Student: The target is lipoprotein YedD from Klebsiella: MMKKIVMAGALLTLAGCVQVDTYEAVVKAPAPAGLEGFWQSKGPQSAMVSPEAIATFIVTKDGDTLDCRQWQRVIAEPGKLMNRDNQVYNVTSSLDIYPIERNGNTLEYDRMTLTRVERLTPECEQAWKKNQTVSTTAQ

The starting minibinder is: SEEEEQEEDDRAFFKAQKKGFRLVEKAKKKLSGEAALKAIKKIIKNMKGLTEKEKATQLKVYKKALQ

This is the structural model for those sequences.
């Protein structure tokens, strides 16, 4: 148990040292096979305070993303996929940088486990539609 | 603009909640029962960027989860 966790943790720790200069300078990477789609936290996460919290992560084929968190507020941040040192990251427009690890229909993202879903919540769907109308404009 | 101010306010809320969440998680691992609840109340009370209603809701959920 610990050996496998340490190996994965060490890789994520190295990825946590990644930085970028500006969001505009990030070269957007296309989504790797199987990453495109809608990903959502399923039920309470052991690392989340509220069982009502929902984390949604959206990935397009071209590497545009949305990080949509909802608990008491809906907070949606657009982003770009970035490849660095054989690791895929989401870089949000606020310059948060999160490594992504996919295992079939699950995704490890910002210390959460997300699963593939077919439908967005109404709140994140609305945020996604808004993002698509202004996706090329600096925020 | 009002939209930029709202985005900054939401960002502050997100950061405060994420930091507070880590502290609560740590307290849950170290403590149990009434000691854990007391520590969590203090953490939530000291969160910035949350309204009093938001803090009360969070505490209610967390108190139930400790039972």
């Amino acid at each position: 148990m610990m050996k496998k966790i340490v190996m994965a943790g060490a890789l994520l720790t190295l990825a946590g040292c990644v930085q970028v200069d500006t969001y505009e300078a990030v070269v957007k990477a296309p989504a790797p096979a199987g990453l495109e789609g809608f990903w959502q936290s399923k039920g309470p996460q052991s690392a989340m305070v509220s069982p009502e919290a929902i984390a949604t992560f959206i990935v397009t084929k071209d590497g545009d993303t949305l990080d949509c968190r909802q608990w008491q507020r809906v907070i949606a941040e657009p982003g770009k996929l970035m490849n660095r040192d054989n690791q895929v990251y989401n870089v949000t427009s606020s310059l948060d940088i999160y490594p992504i690890e996919r295992n079939g229909n699950t995704l490890e993202y910002d210390r959460m486990t997300l699963t593939r879903v077919e439908r967005l919540t109404p709140e994140c769907e609305q945020a996604w539609k808004k993002n698509q109308t202004v996706s090329t404009t600096a925020q | 603009s009002e939209e930029e101010e709202q985005e900054e306010d939401d960002r502050a809320f997100f950061k405060a909640q994420k930091k507070g969440f880590r502290l609560v998680e740590k307290a849950k691992k170290k403590l149990s029962g009434e000691a854990a609840l007391k520590a969590i109340k203090k953490i939530i009370k000291n969160m910035k960027g949350l309204t009093e209603k938001e803090k009360a809701t969070q505490l209610k959920v967390y108190k139930k989860a400790l039972q």

Every structure and binding outcome here is computed rather than measured.

The first mutant changes the binder's F to W at position 21, E to F at 25, E to W at 54 and Q to V at 58. F21 touches target A47, M48 and V49, E25 has no steady partner, E54 meets target Q72 and R73, and Q58 meets target W71. Is it better, worse or the same for binding?

Tutor: Far worse, as predicted, so the start remains the incumbent. No reliable bound arrangement emerges. Losing E54's salt bridge to target R73 may contribute.

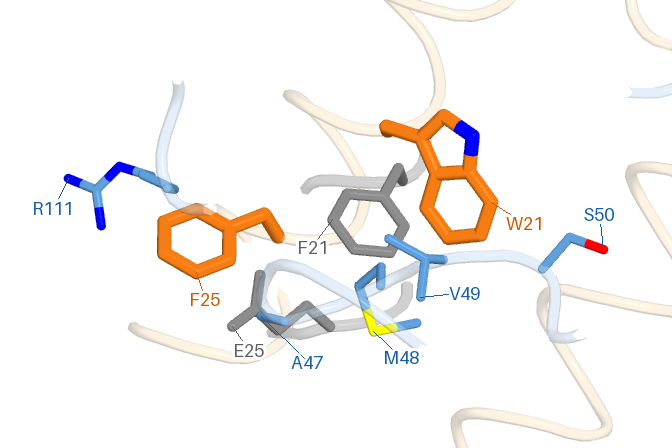
F to W at position 21 and E to F at 25, old side chains gray and new orange, with target residues including M48 and V49 in blue. Dashes in these pictures mark polar contacts in a single prediction; the text counts only contacts that most of the models share.

Student: Binder R11 forms salt bridges with target E77 and D96 and touches S94. Does R to Y at position 11, with F to A at 21, give better affinity?

Tutor: Yes, better predicted affinity, making this the incumbent. Y11 rests against target S94 and D96 and hydrogen-bonds to D96, which also gains a salt bridge from binder K15. A21 keeps only target V49. The contacts around D96 may help, but neither replacement is tested alone.

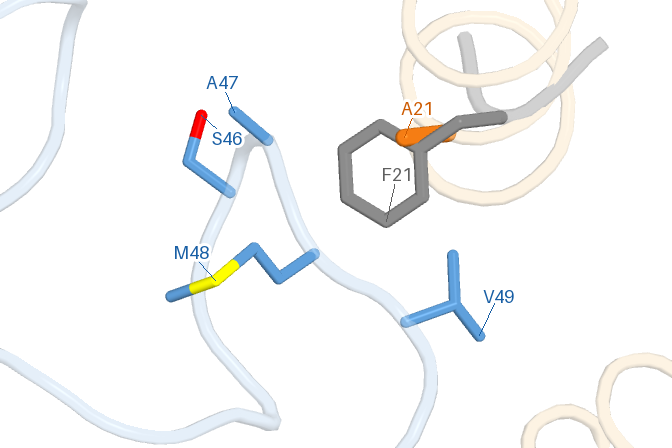
F to A at position 21, beside target A47, M48 and V49.

Student: Binder Q6 grazes target R73, and F14 lies against target R69. Weaker or stronger with Q to H at position 6 and F to N at 14?

Tutor: Weaker, in the prediction. H6 has no steady partner, N14 touches target I75 and hydrogen-bonds to E77, and binder Y11 stops packing against target D96. A small amide probably cannot replace a ring lying against arginine.

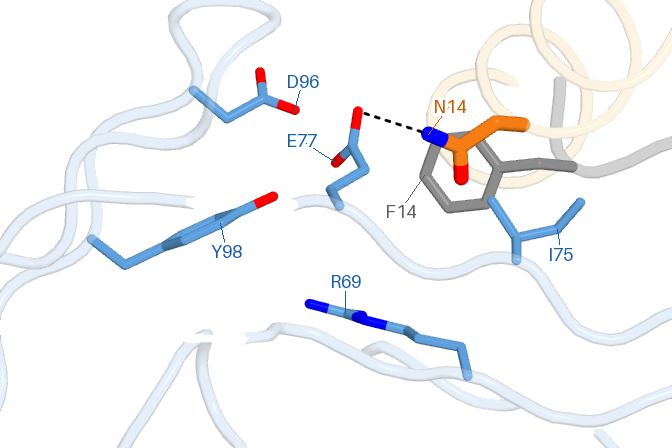
F to N at position 14, near target R69, I75 and E77.

Student: Say we put in D to L at position 9, F to H at 14, E to D at 54 and Y to N at 62. The old residues respectively graze target R73, touch R69, bridge to R73 and touch V49. Gain, loss or no real change?

Tutor: A large predicted loss, with no dependable placement of the binder. Aspartate keeps the charge at 54 but may lack the reach, though any of the four could contribute.

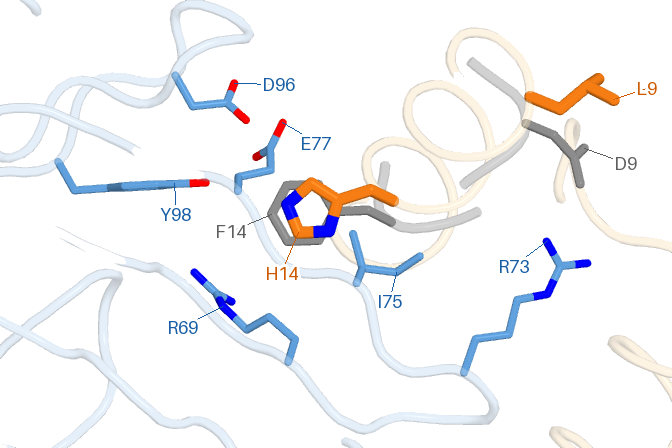
F to H at position 14 and D to L at 9, near target R69 and R73.

Student: Binder F14 meets target R69, and T57, on helix 3, meets target Q72. Is F to Q at position 14 with T to S at 57 an improvement or a regression?

Tutor: A predicted regression. Q14 touches target I75 instead, and S57 target W71. Binder Y11 and K15 both lose target D96, suggesting that F14 helps seat this stretch of helix 1.

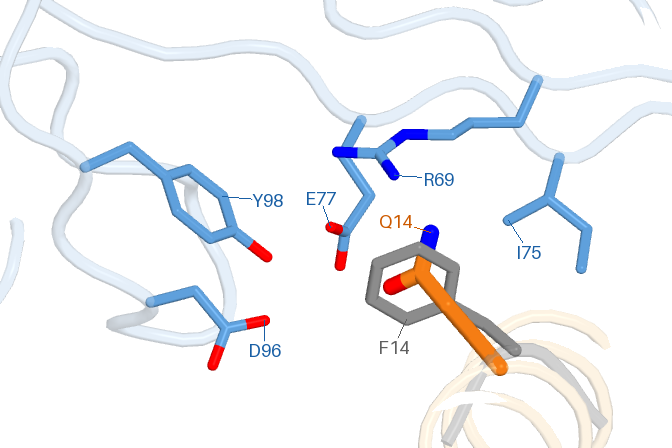
F to Q at position 14, near target R69, I75 and D96.

Student: Take Y to R at position 11, F to L at 14, A to E at 21 and T to V at 57. Y11 touches target S94 and D96, and the others touch target R69, V49 and Q72 respectively. Better, worse or the same?

Tutor: Worse, by prediction. L14 meets target R69 and I75 and V57 keeps target Q72, but R11 only grazes target E77 and S94, and binder K15 loses its salt bridge. E21 puts a charge against the target's nonpolar M48 and V49, which may be costly.

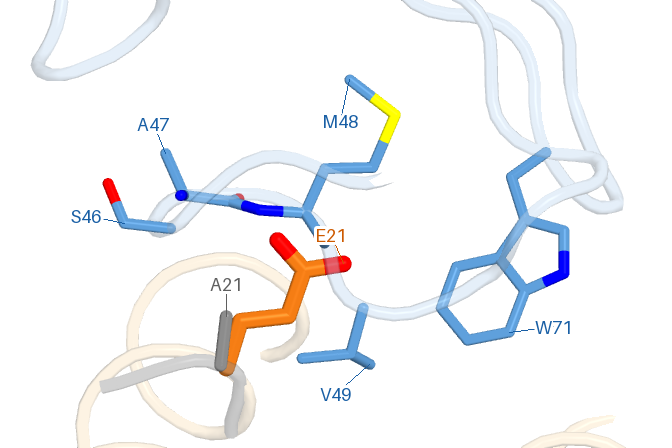
A to E at position 21, beside target M48 and V49.

Student: Binder Q58 and V61 both touch target W71, and V61 also meets target S50. Does Q to I at position 58 with V to K at 61 give better affinity?

Tutor: No, far poorer predicted affinity, and no convincing complex. A long, charged lysine may fit badly beside the tryptophan, or the glutamine may be needed.

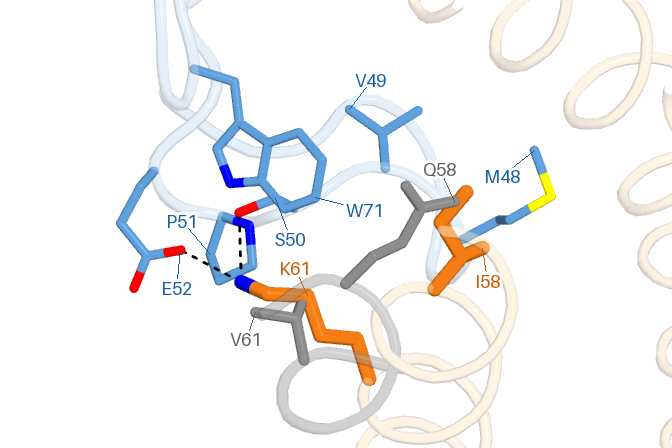
V to K at position 61 and Q to I at 58, near target S50 and W71.

Student: Binder D9 grazes target R73, while D10 forms a salt bridge with it and touches target I75. Weaker or stronger with D to N at position 9 and D to E at 10?

Tutor: Weaker, as modelled. N9 has no steady partner, and E10 keeps target I75 but loses the bridge. Binder Y11 also loses its packing against target D96. The bridge seems to depend on side-chain length as well as charge.

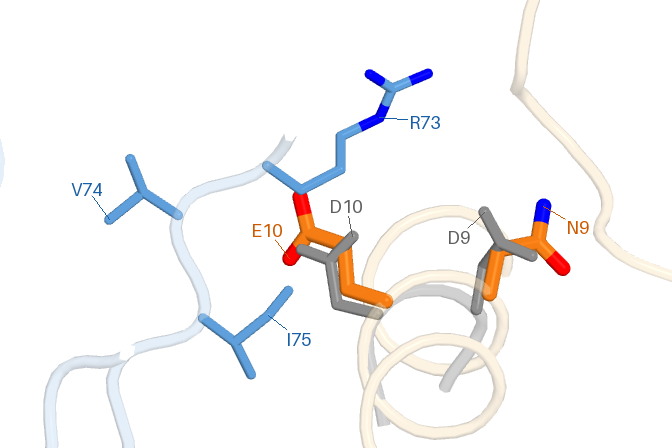
D to E at position 10 and D to N at 9, near target R73 and I75.

Student: Say we make F to Y at position 14, K to I at 18, A to H at 21 and V to I at 24. F14 touches target R69, K18 bonds with target Y98 and D110, A21 touches target V49, and V24 has no steady partner. Gain, loss or no real change?

Tutor: A predicted loss. Y14 hydrogen-bonds to target R69, and H21 to the backbone of target S46 and M48. I18 touches target V49, while I24 stays unengaged. The new bonds apparently fail to repay losing K18's salt bridge and hydrogen bond, along with binder Y11's contacts.

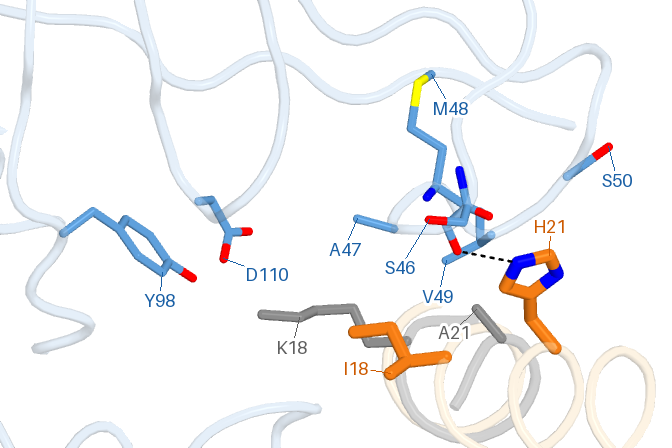
A to H at position 21 and K to I at 18, near target S46, M48, Y98 and D110.

Student: Consider E to Q at position 3, F to L at 13, F to Y at 14 and E to L at 25. E3 has no steady partner, F13 lies against target R73 and I75, F14 meets target R69, and E25 grazes target S46. Improvement or regression?

Tutor: A large predicted regression. Q3 grazes target K130, L25 touches target S46 and V49, and Y14 again hydrogen-bonds to target R69. L13 keeps target R73 but loses I75, so the missing ring is one plausible cause.

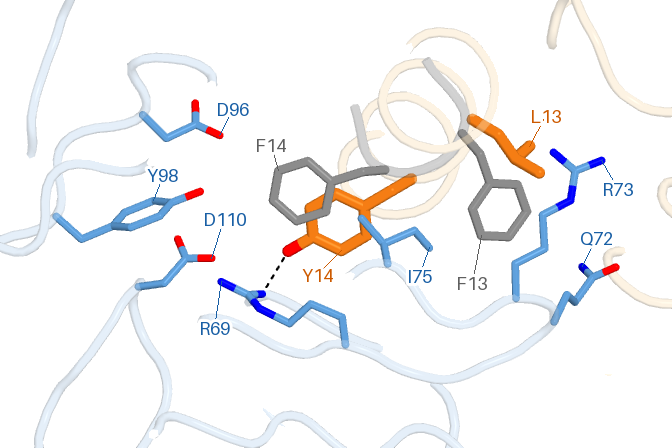
F to Y at position 14 and F to L at 13, near target R69, R73 and I75.

Student: What about F to N at position 14 with T to S at 57, where the incumbent touches target R69 and Q72? Better, worse or the same?

Tutor: Far worse, in the prediction. N14 touches target I75, and S57 meets target W71 and hydrogen-bonds to Q72. Binder Y11 loses target D96, and binder K18 swaps target D110 for D96. The earlier mutant with Q14 and S57 suffers less, so the shorter amide seems the poorer substitute for the ring.

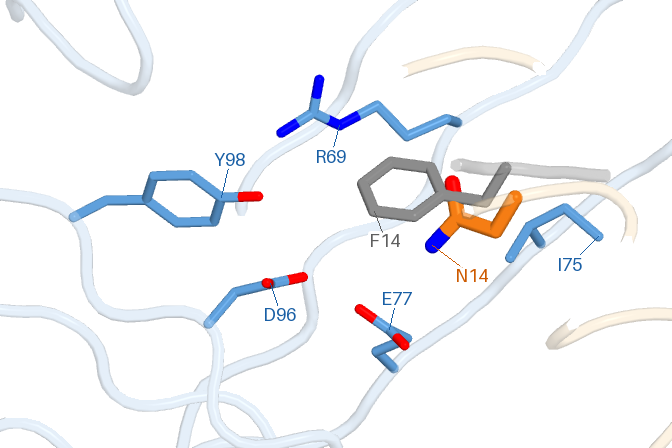
F to N at position 14, with target R69, I75 and D96.

Student: Does F to T at position 13, with L to D at 50, E to H at 54 and V to A at 61, give better affinity? F13 touches target R73 and I75, loop residue L50 grazes that arginine, E54 bridges to it, and V61 meets target S50 and W71.

Tutor: No, far poorer predicted affinity, with no trustworthy pose to inspect. Three replacements surround target R73, so disruption there is a reasonable guess.

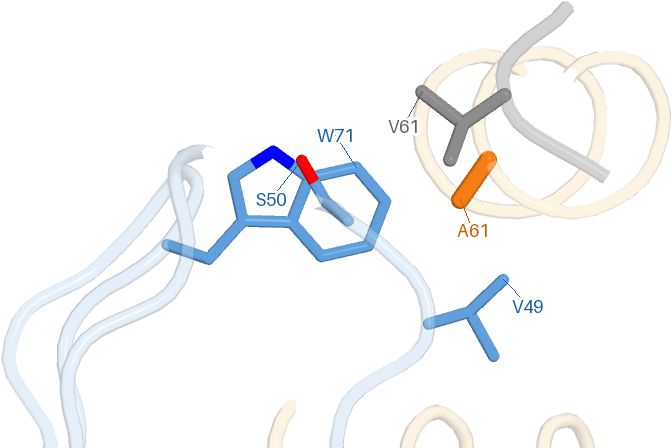
V to A at position 61, laid onto the earlier design's pose, near target V49, S50 and W71.

Student: Binder D9 grazes target R73, and Y62 rests on target V49. Weaker or stronger with D to L at position 9 and Y to F at 62?

Tutor: Weaker, as computed. L9 has no steady partner, and F62 keeps target V49. These small contact changes do not explain the result.

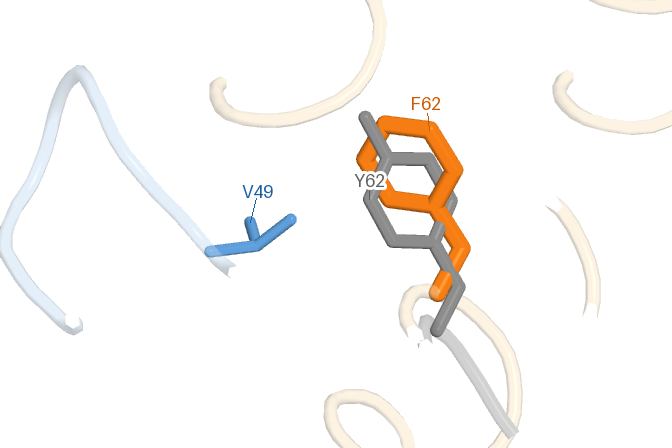
Y to F at position 62, beside target V49.

Student: Say we introduce K to T at position 18 and E to N at 54, whose present side chains form salt bridges with target D110 and R73. Gain, loss or no real change?

Tutor: A large predicted loss, and the binder finds no settled position. Removing a charge pair from each contacting helix probably takes away too much anchoring.

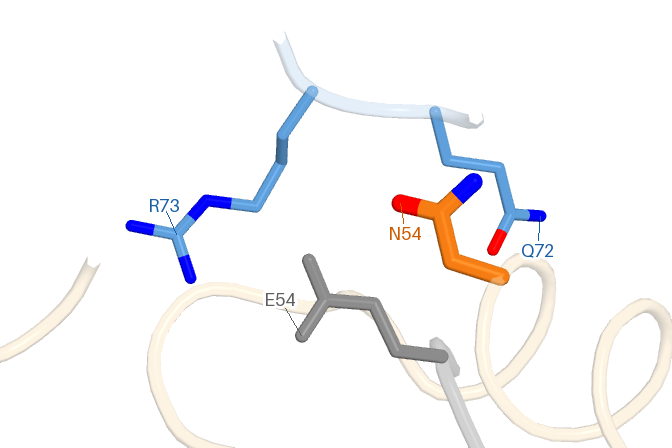
E to N at position 54, near target Q72 and R73.

Student: Take F to Y at position 13, A to F at 21, K to I at 28 and V to T at 61. F13 touches target R73 and I75, A21 target V49, and V61 target S50 and W71, while K28 has no steady partner. Improvement or regression?

Tutor: A predicted improvement, and the new incumbent. Y13 keeps its packing and hydrogen-bonds to the backbone of target Q72. F21 reaches target M48 and W71, I28 grazes target A47, and T61 retains valine's partners. Adding contacts while preserving the anchors may explain it, though no replacement earns sole credit.

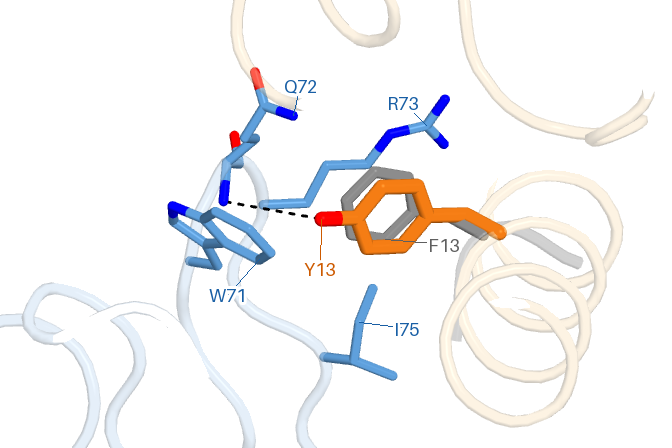
F to Y at position 13, near target Q72, R73 and I75.

Student: Binder Y11 touches target S94 and hydrogen-bonds to D96, while L50 now has no steady partner. Is Y to R at position 11 with L to M at 50 better, worse or the same?

Tutor: Better, by prediction, so both carry forward. R11 only grazes target E77 and S94, and M50 target Q72 and R73. Binder E25, T57 and T61 gain target M48, W71 and V49 respectively, but binder Y13 and Q58 lose hydrogen bonds to target Q72, and F21 leaves target W71. The binder may settle differently, but the contacts offer no clear explanation.

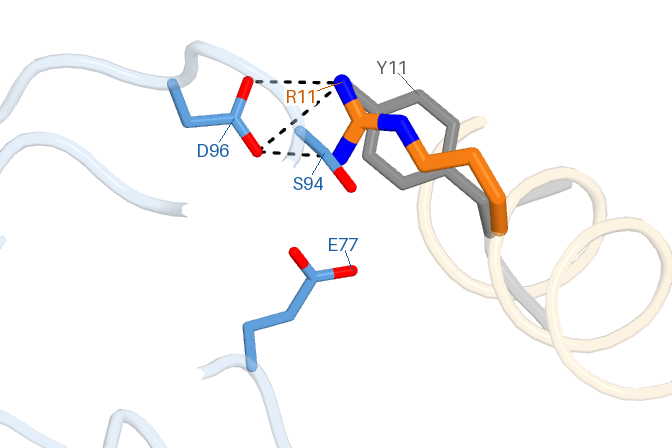
Y to R at position 11, near target E77, S94 and D96.

Student: Binder Y13 lies against target R73 and I75, and M50 grazes target Q72 and R73. Does Y to Q at position 13 with M to W at 50 give better affinity?

Tutor: No, far poorer predicted affinity, without a reliable complex. Losing the ring at 13 may be responsible, or tryptophan may crowd the loop.

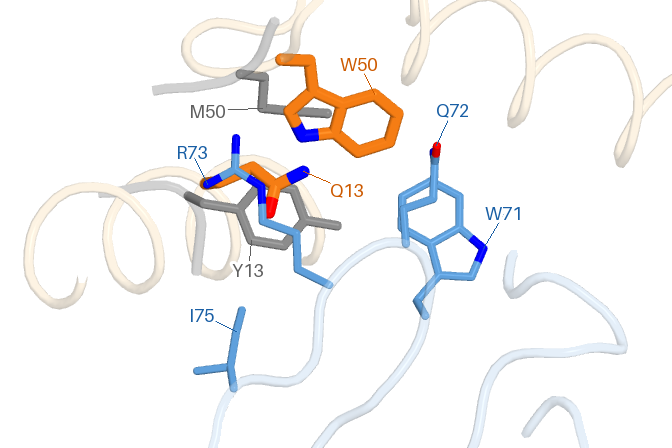
Y to Q at position 13 and M to W at 50, near target Q72, R73 and I75.

Student: Which design comes out best overall?

Tutor: The incumbent, predicted to bind far better than the start. It carries F to Y at position 13, K to I at 28, L to M at 50 and V to T at 61, with R11 and F21 restored.

Its sequence is: SEEEEQEEDDRAYFKAQKKGFRLVEKAIKKLSGEAALKAIKKIIKNMKGMTEKEKATQLKTYKKALQ

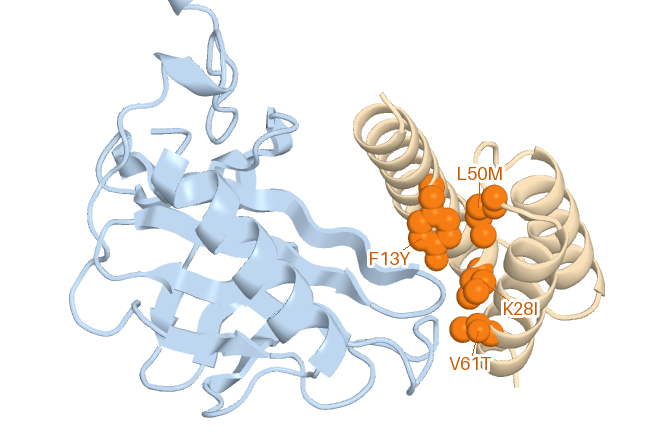
The whole final complex, target pale blue and binder pale orange, with side chains that differ from the start as orange spheres.

Student: What does this target want from a binder?

Tutor: The predictions favor surrounding target R73 with salt bridges from binder D10 and E54, a backbone hydrogen bond from G49, and an aromatic ring at 13. They also favor phenylalanine at 14, against target R69 and I75, and lysine at 18, paired with target D110.

On helix 3, binder T57, Q58 and a compact T61 cover target W71. The target's nonpolar loop from A47 to V49 meets largely nonpolar partners in binder F21, V24, I28, Y62 and A65. There is some latitude, since improved mutants carry either R or Y at 11 and either F or A at 21.

The predictions disfavor mutants that replace binder F14, K18, E54 or Q58, lengthen D10, remove the ring at 13, or put a charge at 21 or 61. Every mutant combines replacements, so these preferences remain inferences about individual positions.